# An antibody Fv against a bacterial GIY-YIG domain

The target is a bacterial GIY-YIG domain-containing protein.

Target sequence: MAATCTWTGKSGLEYQYAIAKLPSSFTPGKGNYVYAKPGSPGKWIPVYIGEGELNDRADTSKHQQGVCIEERGATHFHWHARNGASRDDRRTEEQDLLGNYTNAYFPQGCNR

Starting Fv, numbered sequentially along each chain: VH: EVQLQQSGPELVKPGASVKMSCKASGYTDASDFMHWVKQKPGQGLEWIGYIQSEYDKIKYNEKFKGKATLTSDKSSSTAYMELSSLTSEDSAVYYCARNILFSYWGQGTLVTVSA VL: DIVMTQSPATLSVTPGDRVSLSCRASQSDSDFLHWYRQKSHESPRLLIKYAKTLASGIPSRFSGSGSGSDFTLSINSVEPEDVGVYYCQNLDKAILTFGSGTKLEIK

Modelled complex:
């Protein structure tokens, strides 16, 4: 069983994500993701929260905020496959998470 | 586009149970939320709970704990709701609806509880 | 628990009228306020998300406003197809609550 964690939105809704150690590669597919680094035991610190094509987004050399993500020390890519969801659905989850994890925004994280 | 097809109407006796289904087709996502909503004739909407079938996560409106049981079958993209110990107060149309924003709704299942 | 109170319960209008439907939450702080319309014998349909943003495919005559505990859905110029019952909905702490509903009808 692949390792997973839970990210909670500002709404209180919970989203379960698979955990991948960086660097990682993906087959083509859409989803939601969190670049993360370890915090206190059993906890994760979000560096960047996003949505899009997972194989592209998991590659910091292709990511618009890739330099920031590396500088903030992300070690893992948490992902939630959403191939059956519309972009609006993925944006809704993304915004729900961003509302609860304001430390994902610059300067602590890389979201703008 | 996601489409939700619900099972047909049910006529049941007080004290019995009924199990209804909601099948998703089109672009489906087992990790998304499937909600259930009650509407008594001529009345408003009442949220029952949701199931997120990929992770077997369920949230109930406290009013419906013990009345409603939510389950799912990921392989068939079908969610189920069972209502137990039926009374006339359970006579209603029951909807399934999908995602955080209730963007997709089934057509409803009419349950009539009659002696 | 949050109670969502809508007013008026029924609103009878003439096509072309500007109308406003009120939704009041018993507690302030909800950012997750959405509006739905249910036409007779149909399932509800999402109209406005996050109090102010039109859902995809919804005509621009619909708008939403408000924050905290007081929210308004407005229709700039009512058309006959707008008849139905309008519900607001709150999402907070993973609990969803529908408002009491406002029935919009044509005189």
């Amino acid at each position: 069983m692949a390792a997973t964690c839970t990210w909670t939105g500002k709404s209180g809704l919970e989203y379960q994500y698979a955990i991948a150690k960086l660097p990682s590669s993906f087959t083509p597919g859409k989803g939601n993701y969190v670049y993360a680094k370890p915090g206190s035991p059993g906890k994760w610190i979000p560096v960047y929260i996003g949505e899009g094509e997972l194989n592209d987004r998991a590659d910091t050399s292709k990511h618009q905020q890739g330099v920031c993500i590396e500088e903030r020390g992300a070690t893992h890519f948490h992902w939630h496959a959403r191939n059956g969801a519309s972009r609006d659905d993925r944006r809704t989850e993304e915004q729900d998470l961003l509302g609860n994890y304001t430390n994902a925004y610059f300067p602590q994280g890389c979201n703008r | 586009e996601v489409q939700l097809q619900q099972s047909g109407p049910e006529l049941v006796k007080p004290g019995a149970s009924v199990k209804m289904s909601c099948k998703a087709s089109g672009y489906t996502d087992a990790s998304d939320f499937m909600h259930w909503v009650k509407q008594k004739p001529g009345q408003g909407l009442e949220w029952i709970g949701y199931i997120q079938s990929e992770y077997d996560k369920i949230k109930y409106n406290e009013k419906f704990k013990g009345k409603a049981t939510l389950t799912s079958d990921k392989s068939s993209s079908t969610a189920y709701m069972e209502l137990s110990s039926l009374t006339s107060e359970d006579s209603a149309v029951y909807y399934c609806a999908r995602n955080i924003l209730f963007s997709y709704w089934g057509q409803g299942t009419l349950v009539t509880v009659s002696a | 628990d949050i109670v969502m109170t809508q007013s008026p319960a029924t609103l009878s209008v003439t096509p072309g009228d500007r109308v406003s439907l009120s939704c009041r939450a018993s507690q302030s702080d909800s950012d997750f306020l959405h509006w739905y319309r249910q036409k007779s014998h149909e399932s509800p349909r999402l109209l406005i998300k996050y109090a102010k943003t039109l859902a995809s495919g919804i005509p621009s005559r619909f708008s939403g406003s408000g924050s905290g505990s007081d929210f308004t859905l407005s229709i700039n110029s009512v058309e006959p197809e707008d008849v139905g019952v309008y519900y607001c909905q709150n999402l907070d702490k993973a609990i969803l609550t529908f408002g009491s509903g406002t029935k919009l009808e044509i005189k």

All structures and binding changes described here are computational predictions, not experimental observations.

## CDR-H1 and the light-chain contacts

Variant 1 combines VH S31A and D32E with VL F32Y and D92E. Initially, VH S31 hydrogen-bonds to target H80, VH D32 forms a salt bridge with target R82, VL F32 rests against target K10 and S11, and VL D92 grazes S11. In a word, predicted binding is better.

VH A31 trades the hydrogen bond for packing against H80 and R82, while VH E32 keeps the salt bridge. The hydroxyl of VL Y32 adds a hydrogen bond to target D96, and VH T28 and E54 gain hydrogen bonds to target G84 and H80. These additions plausibly help, though no substitution is tested alone. This becomes the reference, the best design so far, on which variants are built until one surpasses it.

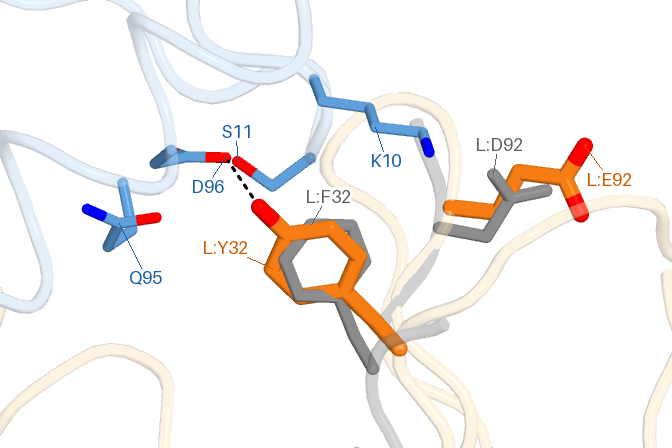
VL F32Y and D92E near target K10, S11, Q95 and D96, with old side chains gray, new ones orange and target residues blue. The close-ups each come from a single predicted structure, whose polar contacts are dashed; the text goes by what most predictions agree on, which may be fewer bonds.

## CDR-H3 and the CDR-H2 edge

Variant 2 makes VH I100L and VL L91I. VH I100 touches target L13 and T92, and VL L91 touches target S11. Judged against the reference, the predicted hold is firmer.

VH L100 keeps both partners and also reaches target S11 and D96, whereas VL I91 still meets only S11. Leucine branches farther from the backbone than isoleucine, which may fit this patch better. Both substitutions enter the reference.

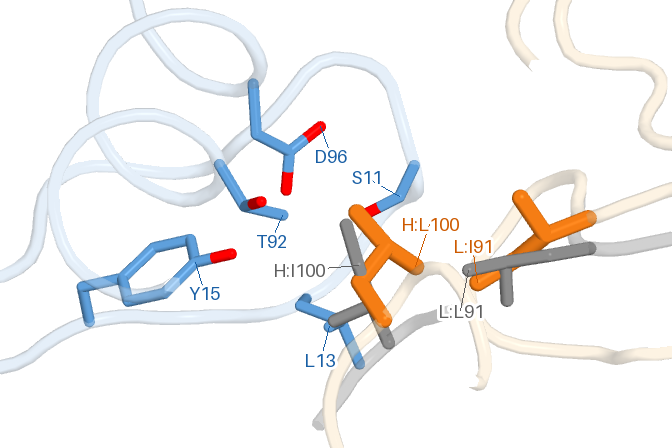
VH I100L and VL L91I beside target S11, L13, Y15, T92 and D96.

Variant 3 carries VH E32D, Y50F, Y55F and L100F. The original residues engage target R82, L13, Q16 and the patch around T92, respectively. With these introduced, the modelled complex is weaker.

Most contacts survive, but VH F100 misses target S11, and VH K57 stops packing against target E14. A flat ring may suit the patch less well than leucine.

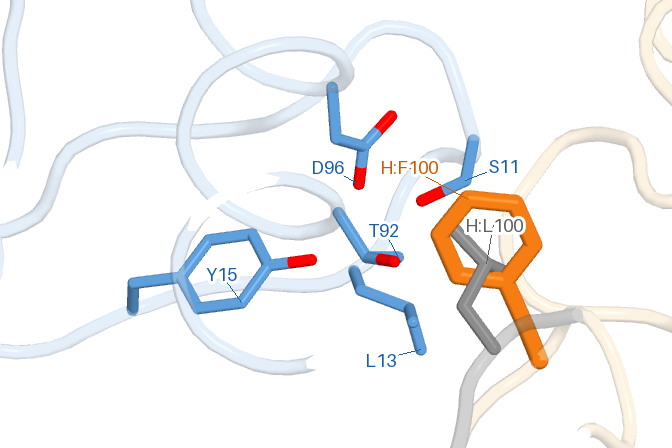
VH L100F amid target S11, L13, Y15, T92 and D96.

Variant 4 pairs VH E32D, at the salt bridge to target R82, with VH S53A, where the serine has no stable target contact. The predicted result is, in short, much worse.

The bridge persists, but VH A31 loses target R82 and VH E54 loses its bond to target H80. Since E32D also appears in the milder variant 3, the serine may support the shape of CDR-H2, although this is untested.

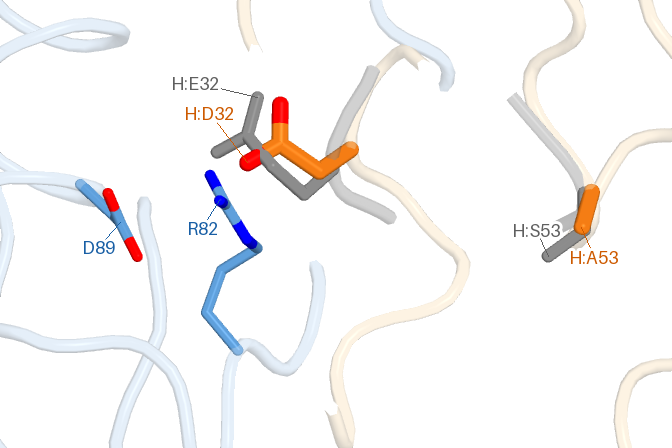
VH E32D and S53A, with target R82 and D89.

Variant 5 makes VH Y55K and L100V, replacing a ring against target Q16 and the leucine spanning target S11, L13, T92 and D96. Relative to the reference, the computed grip is far looser.

VH K55 gains a hydrogen bond to Q16, but VH V100 reaches only L13 and T92. Valine is probably too short to cover the patch.

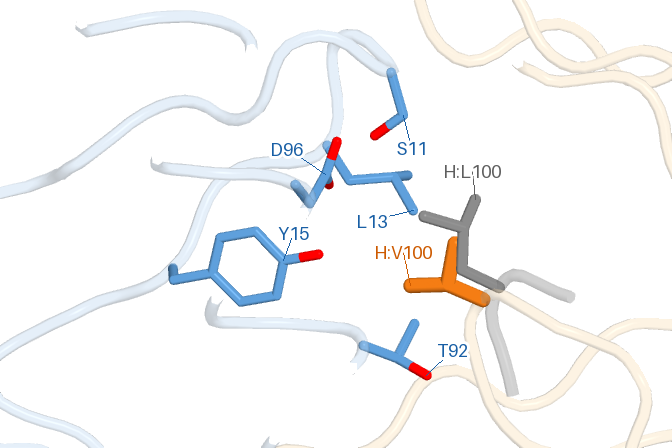
VH L100V with target S11, L13, Y15, T92 and D96.

Variant 6 combines VH A31S, E32D, E54K and L100P. The first three sites contact target H80 or R82, and the fourth covers the L13 and T92 patch. When these go in, the predicted complex is much weaker.

The pose shifts. VH S31 regains its bond to H80, but VH K54 has no lasting partner and VH P100 touches only T92. Proline's short reach and constrained backbone may combine with the charge reversal to unsettle the fit.

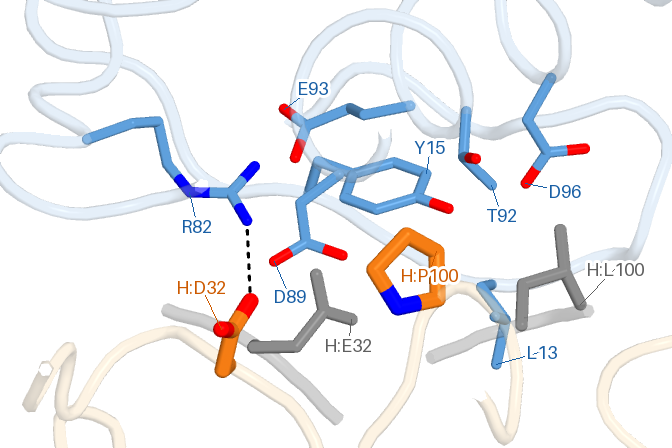
VH L100P and E32D near target L13, Y15, R82, D89, T92 and D96.

Variant 7 introduces VH Y50V, E54T, N99Y and L100K. VH Y50 and L100 both lie against target L13, while VH E54 and N99 hydrogen-bond to target H80 and D89. Summed up, the prediction is far worse.

No reliable pose emerges, so the new contacts are unknown. Placing a charge against nonpolar L13 is one plausible cost.

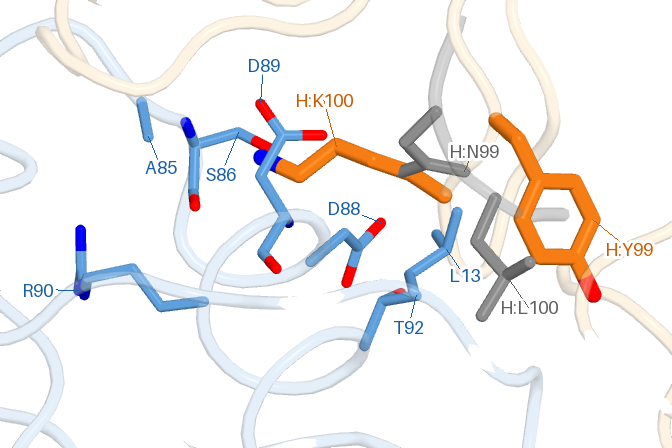
VH L100K and N99Y, overlaid on the reference pose near target L13, D89 and T92.

Variant 8 makes VH Y50E, Y55E, L100H and Y104I. The first three normally pack against target L13 or Q16, and VH Y104 skims target S86 and D89. Against the reference, the modelled hold is much looser.

The Fv sits differently, with VH H100 at target P107 and Q108 and neither glutamate in steady contact. Replacing so much packing surface with polar groups probably undermines the original site.

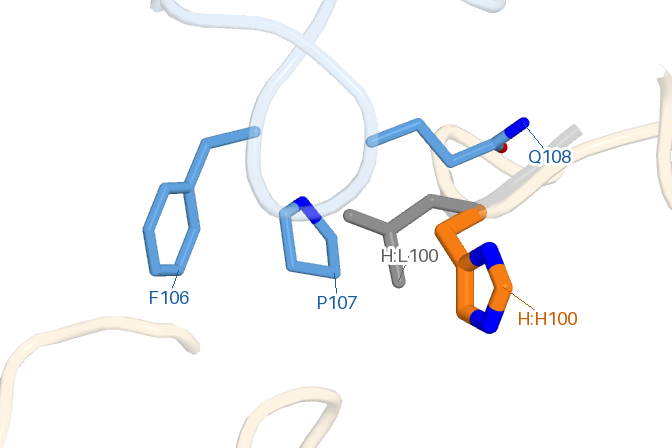
VH L100H by target F106, P107 and Q108, with the reference binder overlaid on the variant's pose.

## Around target R82 to D89

Variant 9 makes VH R98G and N99D. Both original residues engage target D89, the arginine by a salt bridge and the asparagine by a hydrogen bond. With this pair introduced, the computed complex is far weaker.

VH G98 offers no contact. VH D99 pairs with target R82 but also sits near the like charge of D89. Removing a positive charge and adding a negative one beside an aspartate is likely unfavorable.

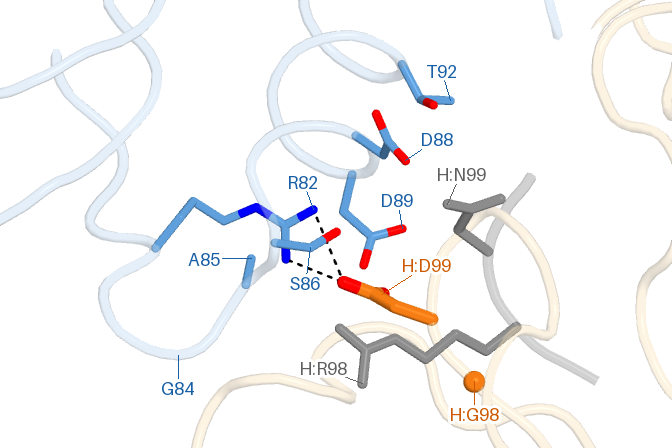
VH N99D and R98G near target R82, A85, D88 and D89.

Variant 10 carries VH T28L, D29F, R98M and L100Y. VH T28 bonds to target G84 backbone to backbone, VH D29 and R98 form salt bridges with target R82 and D89, and VH L100 covers its patch. In a word, predicted binding is worse.

Both bridges and the backbone bond disappear, and VH Y100 misses target S11. VH L28 now packs against target A85 and VH Y104 hydrogen-bonds to D89, perhaps cushioning the loss.

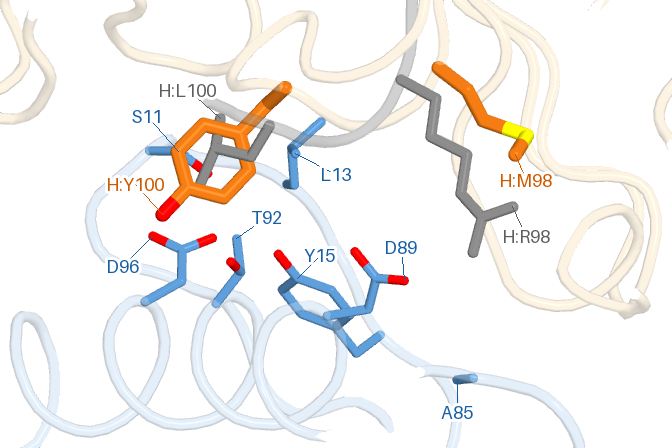
VH L100Y and R98M with target S11, L13, D89, T92 and D96.

Variant 11 combines VH D29S, Y55T and N99T with VL A94G. The original residues contact target R82 and its loop, Q16, D89, and S11 and G12, respectively. Compared with the reference, the expected hold is far looser.

VH S29 cannot form the salt bridge, VH T99 only brushes D89, and VL G94 keeps its backbone bond to S11 but leaves G12. The smaller side chains seem to thin the interface in several places.

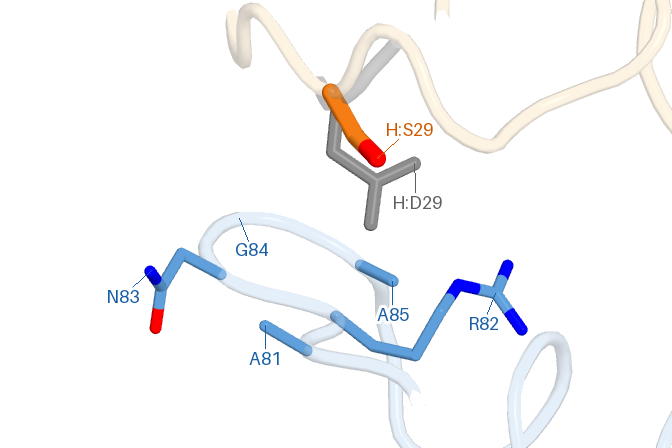
VH D29S beside the target segment from A81 to A85.

Variant 12 makes VH Y27N and L101N, where the tyrosine lies on target A85 and S86 and the leucine on target T92. Once both are introduced, the modelled complex is much weaker.

VH N27 meets target G84 instead, and VH N101 hardly reaches T92. The VH T28 backbone bond and VH R98 salt bridge also vanish, suggesting that the larger residues help position their neighbors.

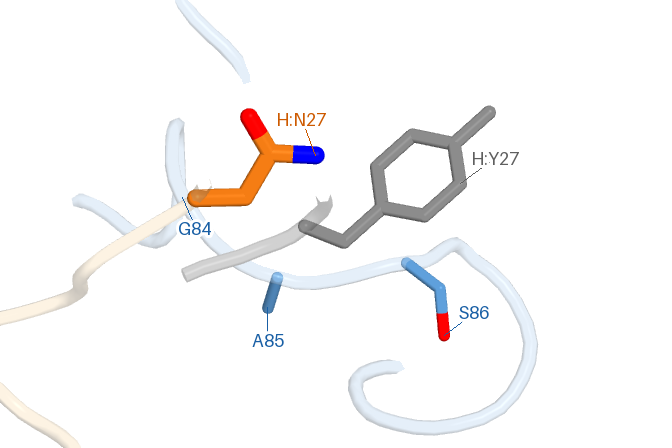
VH Y27N next to target G84, A85 and S86.

Variant 13 introduces VH Y27W, A31F, Y50K and R98A, at sites touching target A85 and S86, H80 and R82, L13, and D89, respectively. Put briefly, the prediction is much worse.

The placement of the Fv is uncertain. Crowding in CDR-H1, a charge near L13 and removal of the D89 partner are all possible causes.

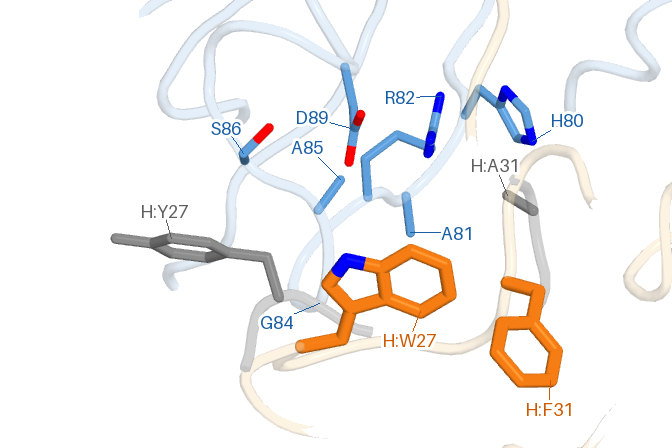
VH Y27W and A31F, overlaid on the reference pose near target H80, R82, A85 and S86.

Variant 14 pairs VH A31V with VL Y50V. The alanine nestles against target H80 and R82, while the tyrosine grazes target T92 and Q95. Judged against the reference, the predicted grip is far looser.

Neither valine holds a contact, and VH Y27 and T28 lose their usual partners in the target loop. A branched side chain may be too bulky at VH position 31.

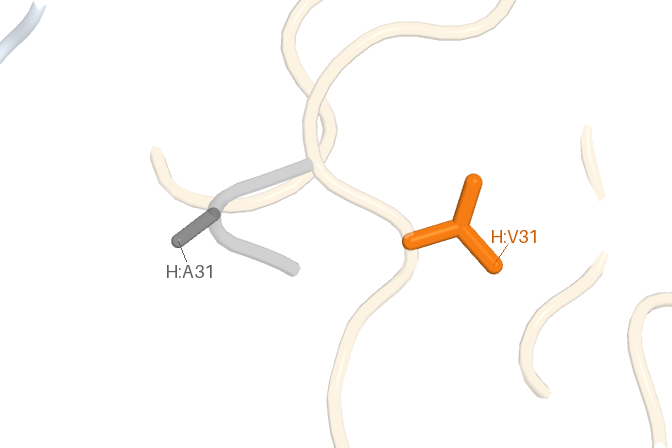
VH A31V, with the reference binder overlaid on the variant's pose and no target residue close enough to draw.

## CDR-H2, CDR-L3 and their neighbors

Variant 15 makes VH E54Y and VL I91S, replacing a hydrogen-bond partner of target H80 and a packing partner of target S11. When these are introduced, the computed complex is much weaker.

There is no dependable pose to interpret. Disturbing a contact on each chain may be too costly, but the two effects cannot be separated.

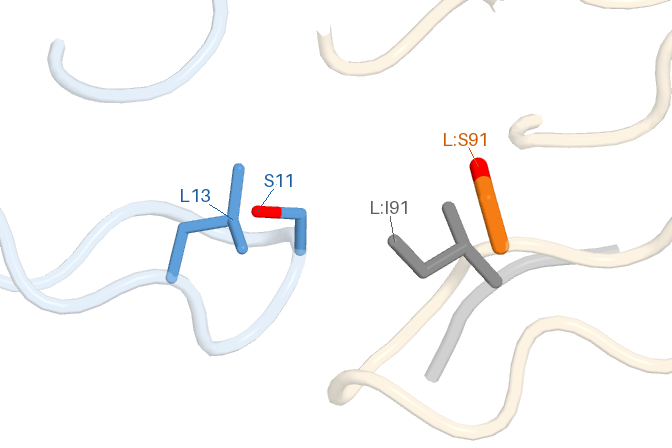
VL I91S with target S11 and L13.

Variant 16 combines VH K57L and Y104F with VL D29V and L96V. VH K57 forms a salt bridge with target E14, VH Y104 skims target S86 and D89, and neither VL residue has a steady contact. In a word, predicted binding is better.

VH L57 packs against target Q16, VL I91 extends to target L13, and the other three new residues make no stable contact. The E14 bridge is lost, as are the contacts of VH N99 with D89 and VH L101 with target T92. An exposed salt bridge often contributes little, so added packing may outweigh it, but the contacts explain the gain only partly. All four substitutions join the reference.

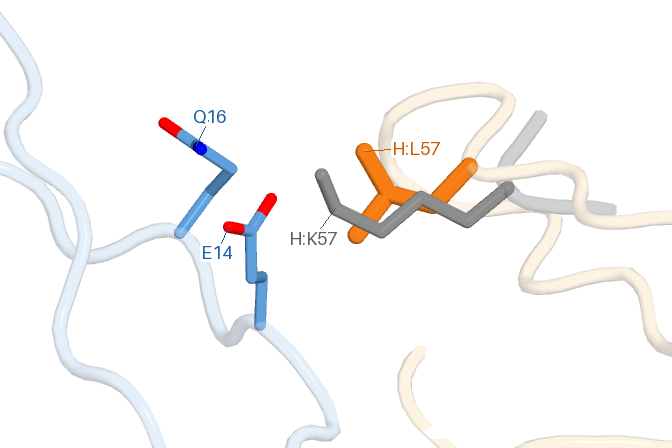
VH K57L beside target E14 and Q16.

Variant 17 makes VH E54K, L57K and L100I with VL I91R. VH E54 bonds to target H80, VH L57 lies on target Q16, and VH L100 and VL I91 share target S11 and L13. Against the new reference, the modelled hold is far looser.

The E14 bridge returns, but VH K54 loses H80, VH I100 loses S11, and VL K93 loses its backbone bond to S11. VL R91 still packs, though its bulk and charge may disturb that neighboring bond.

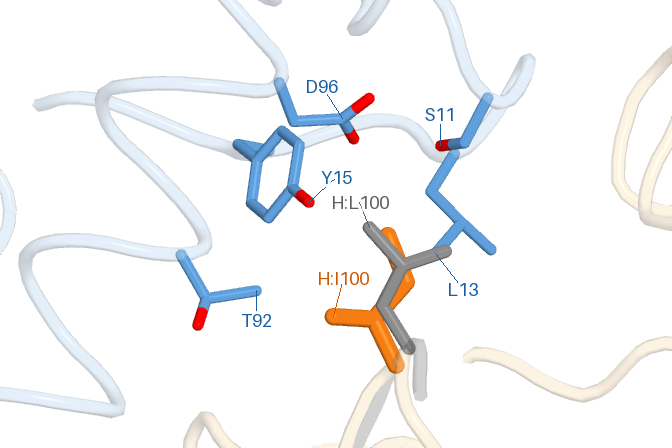
VH L100I among target S11, L13, Y15, T92 and D96.

Variant 18 carries VH D29Y, E32P and R98Y with VL I91L. The VH residues supply the salt bridges to target R82 and D89, and VL I91 touches target S11 and L13. With these in place, the predicted complex is much weaker.

No trustworthy pose is found. Stripping out these charge pairs together is a likely cause, and proline may also distort CDR-H1.

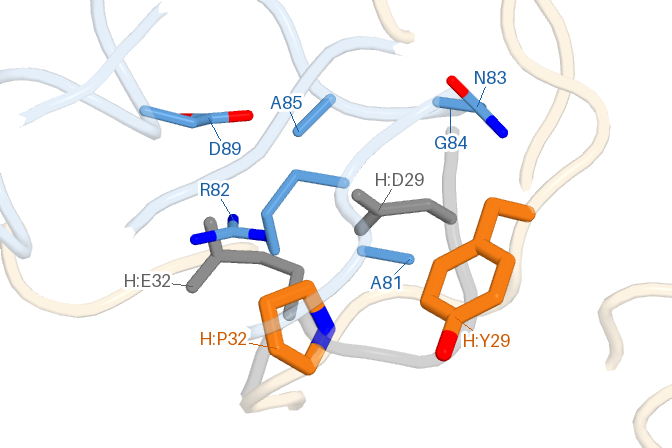
VH D29Y and E32P near target R82, G84, A85 and D89.

## What the target asks of a binder

The best design is variant 16, which includes the substitutions of variants 1 and 2. It has a confidently modelled interface and is predicted to bind far better than the starting Fv.

Final sequence: VH: EVQLQQSGPELVKPGASVKMSCKASGYTDAAEFMHWVKQKPGQGLEWIGYIQSEYDLIKYNEKFKGKATLTSDKSSSTAYMELSSLTSEDSAVYYCARNLLFSFWGQGTLVTVSA VL: DIVMTQSPATLSVTPGDRVSLSCRASQSVSDYLHWYRQKSHESPRLLIKYAKTLASGIPSRFSGSGSGSDFTLSINSVEPEDVGVYYCQNIEKAIVTFGSGTKLEIK

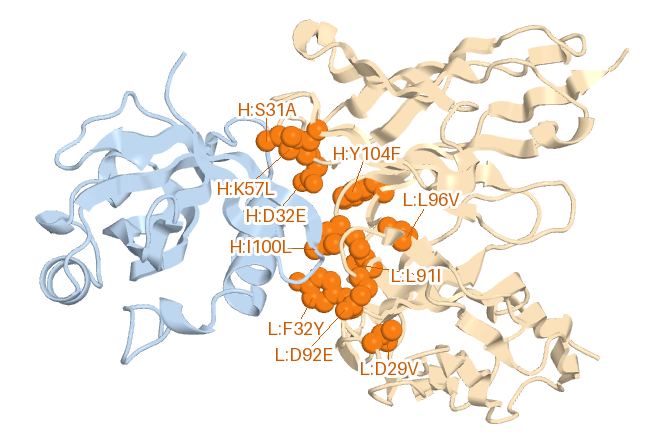
The final complex, with the target pale blue, the binder pale orange and side chains that differ from the start as orange spheres.

Every variant changes several residues, so preferences at single positions remain inferences. The predictions favor leucine at VH 100, spanning target S11, L13, T92 and D96, with VH F33, VH Y50 and VL I91 also covering L13. They favor acidic VH D29 and E32 facing target R82, and basic VH R98 facing target D89.

Nearby, the favored arrangement has a small alanine at VH 31, glutamate at VH 54 for target H80, and VH Y27 and the T28 backbone against the target loop from G84 to S86. VH Y55 and L57 pack against target Q16, and a salt bridge to E14 appears dispensable. On the light chain, VL D31 pairs with target K10, VL Y32 hydrogen-bonds to target D96, and the backbone of VL K93 and A94 holds target S11.

The predictions argue against charged residues beside target L13, shorter or aromatic side chains at VH 100, bulk at VH 31, lysine at VH 54, and giving up the charge partners of target R82 and D89.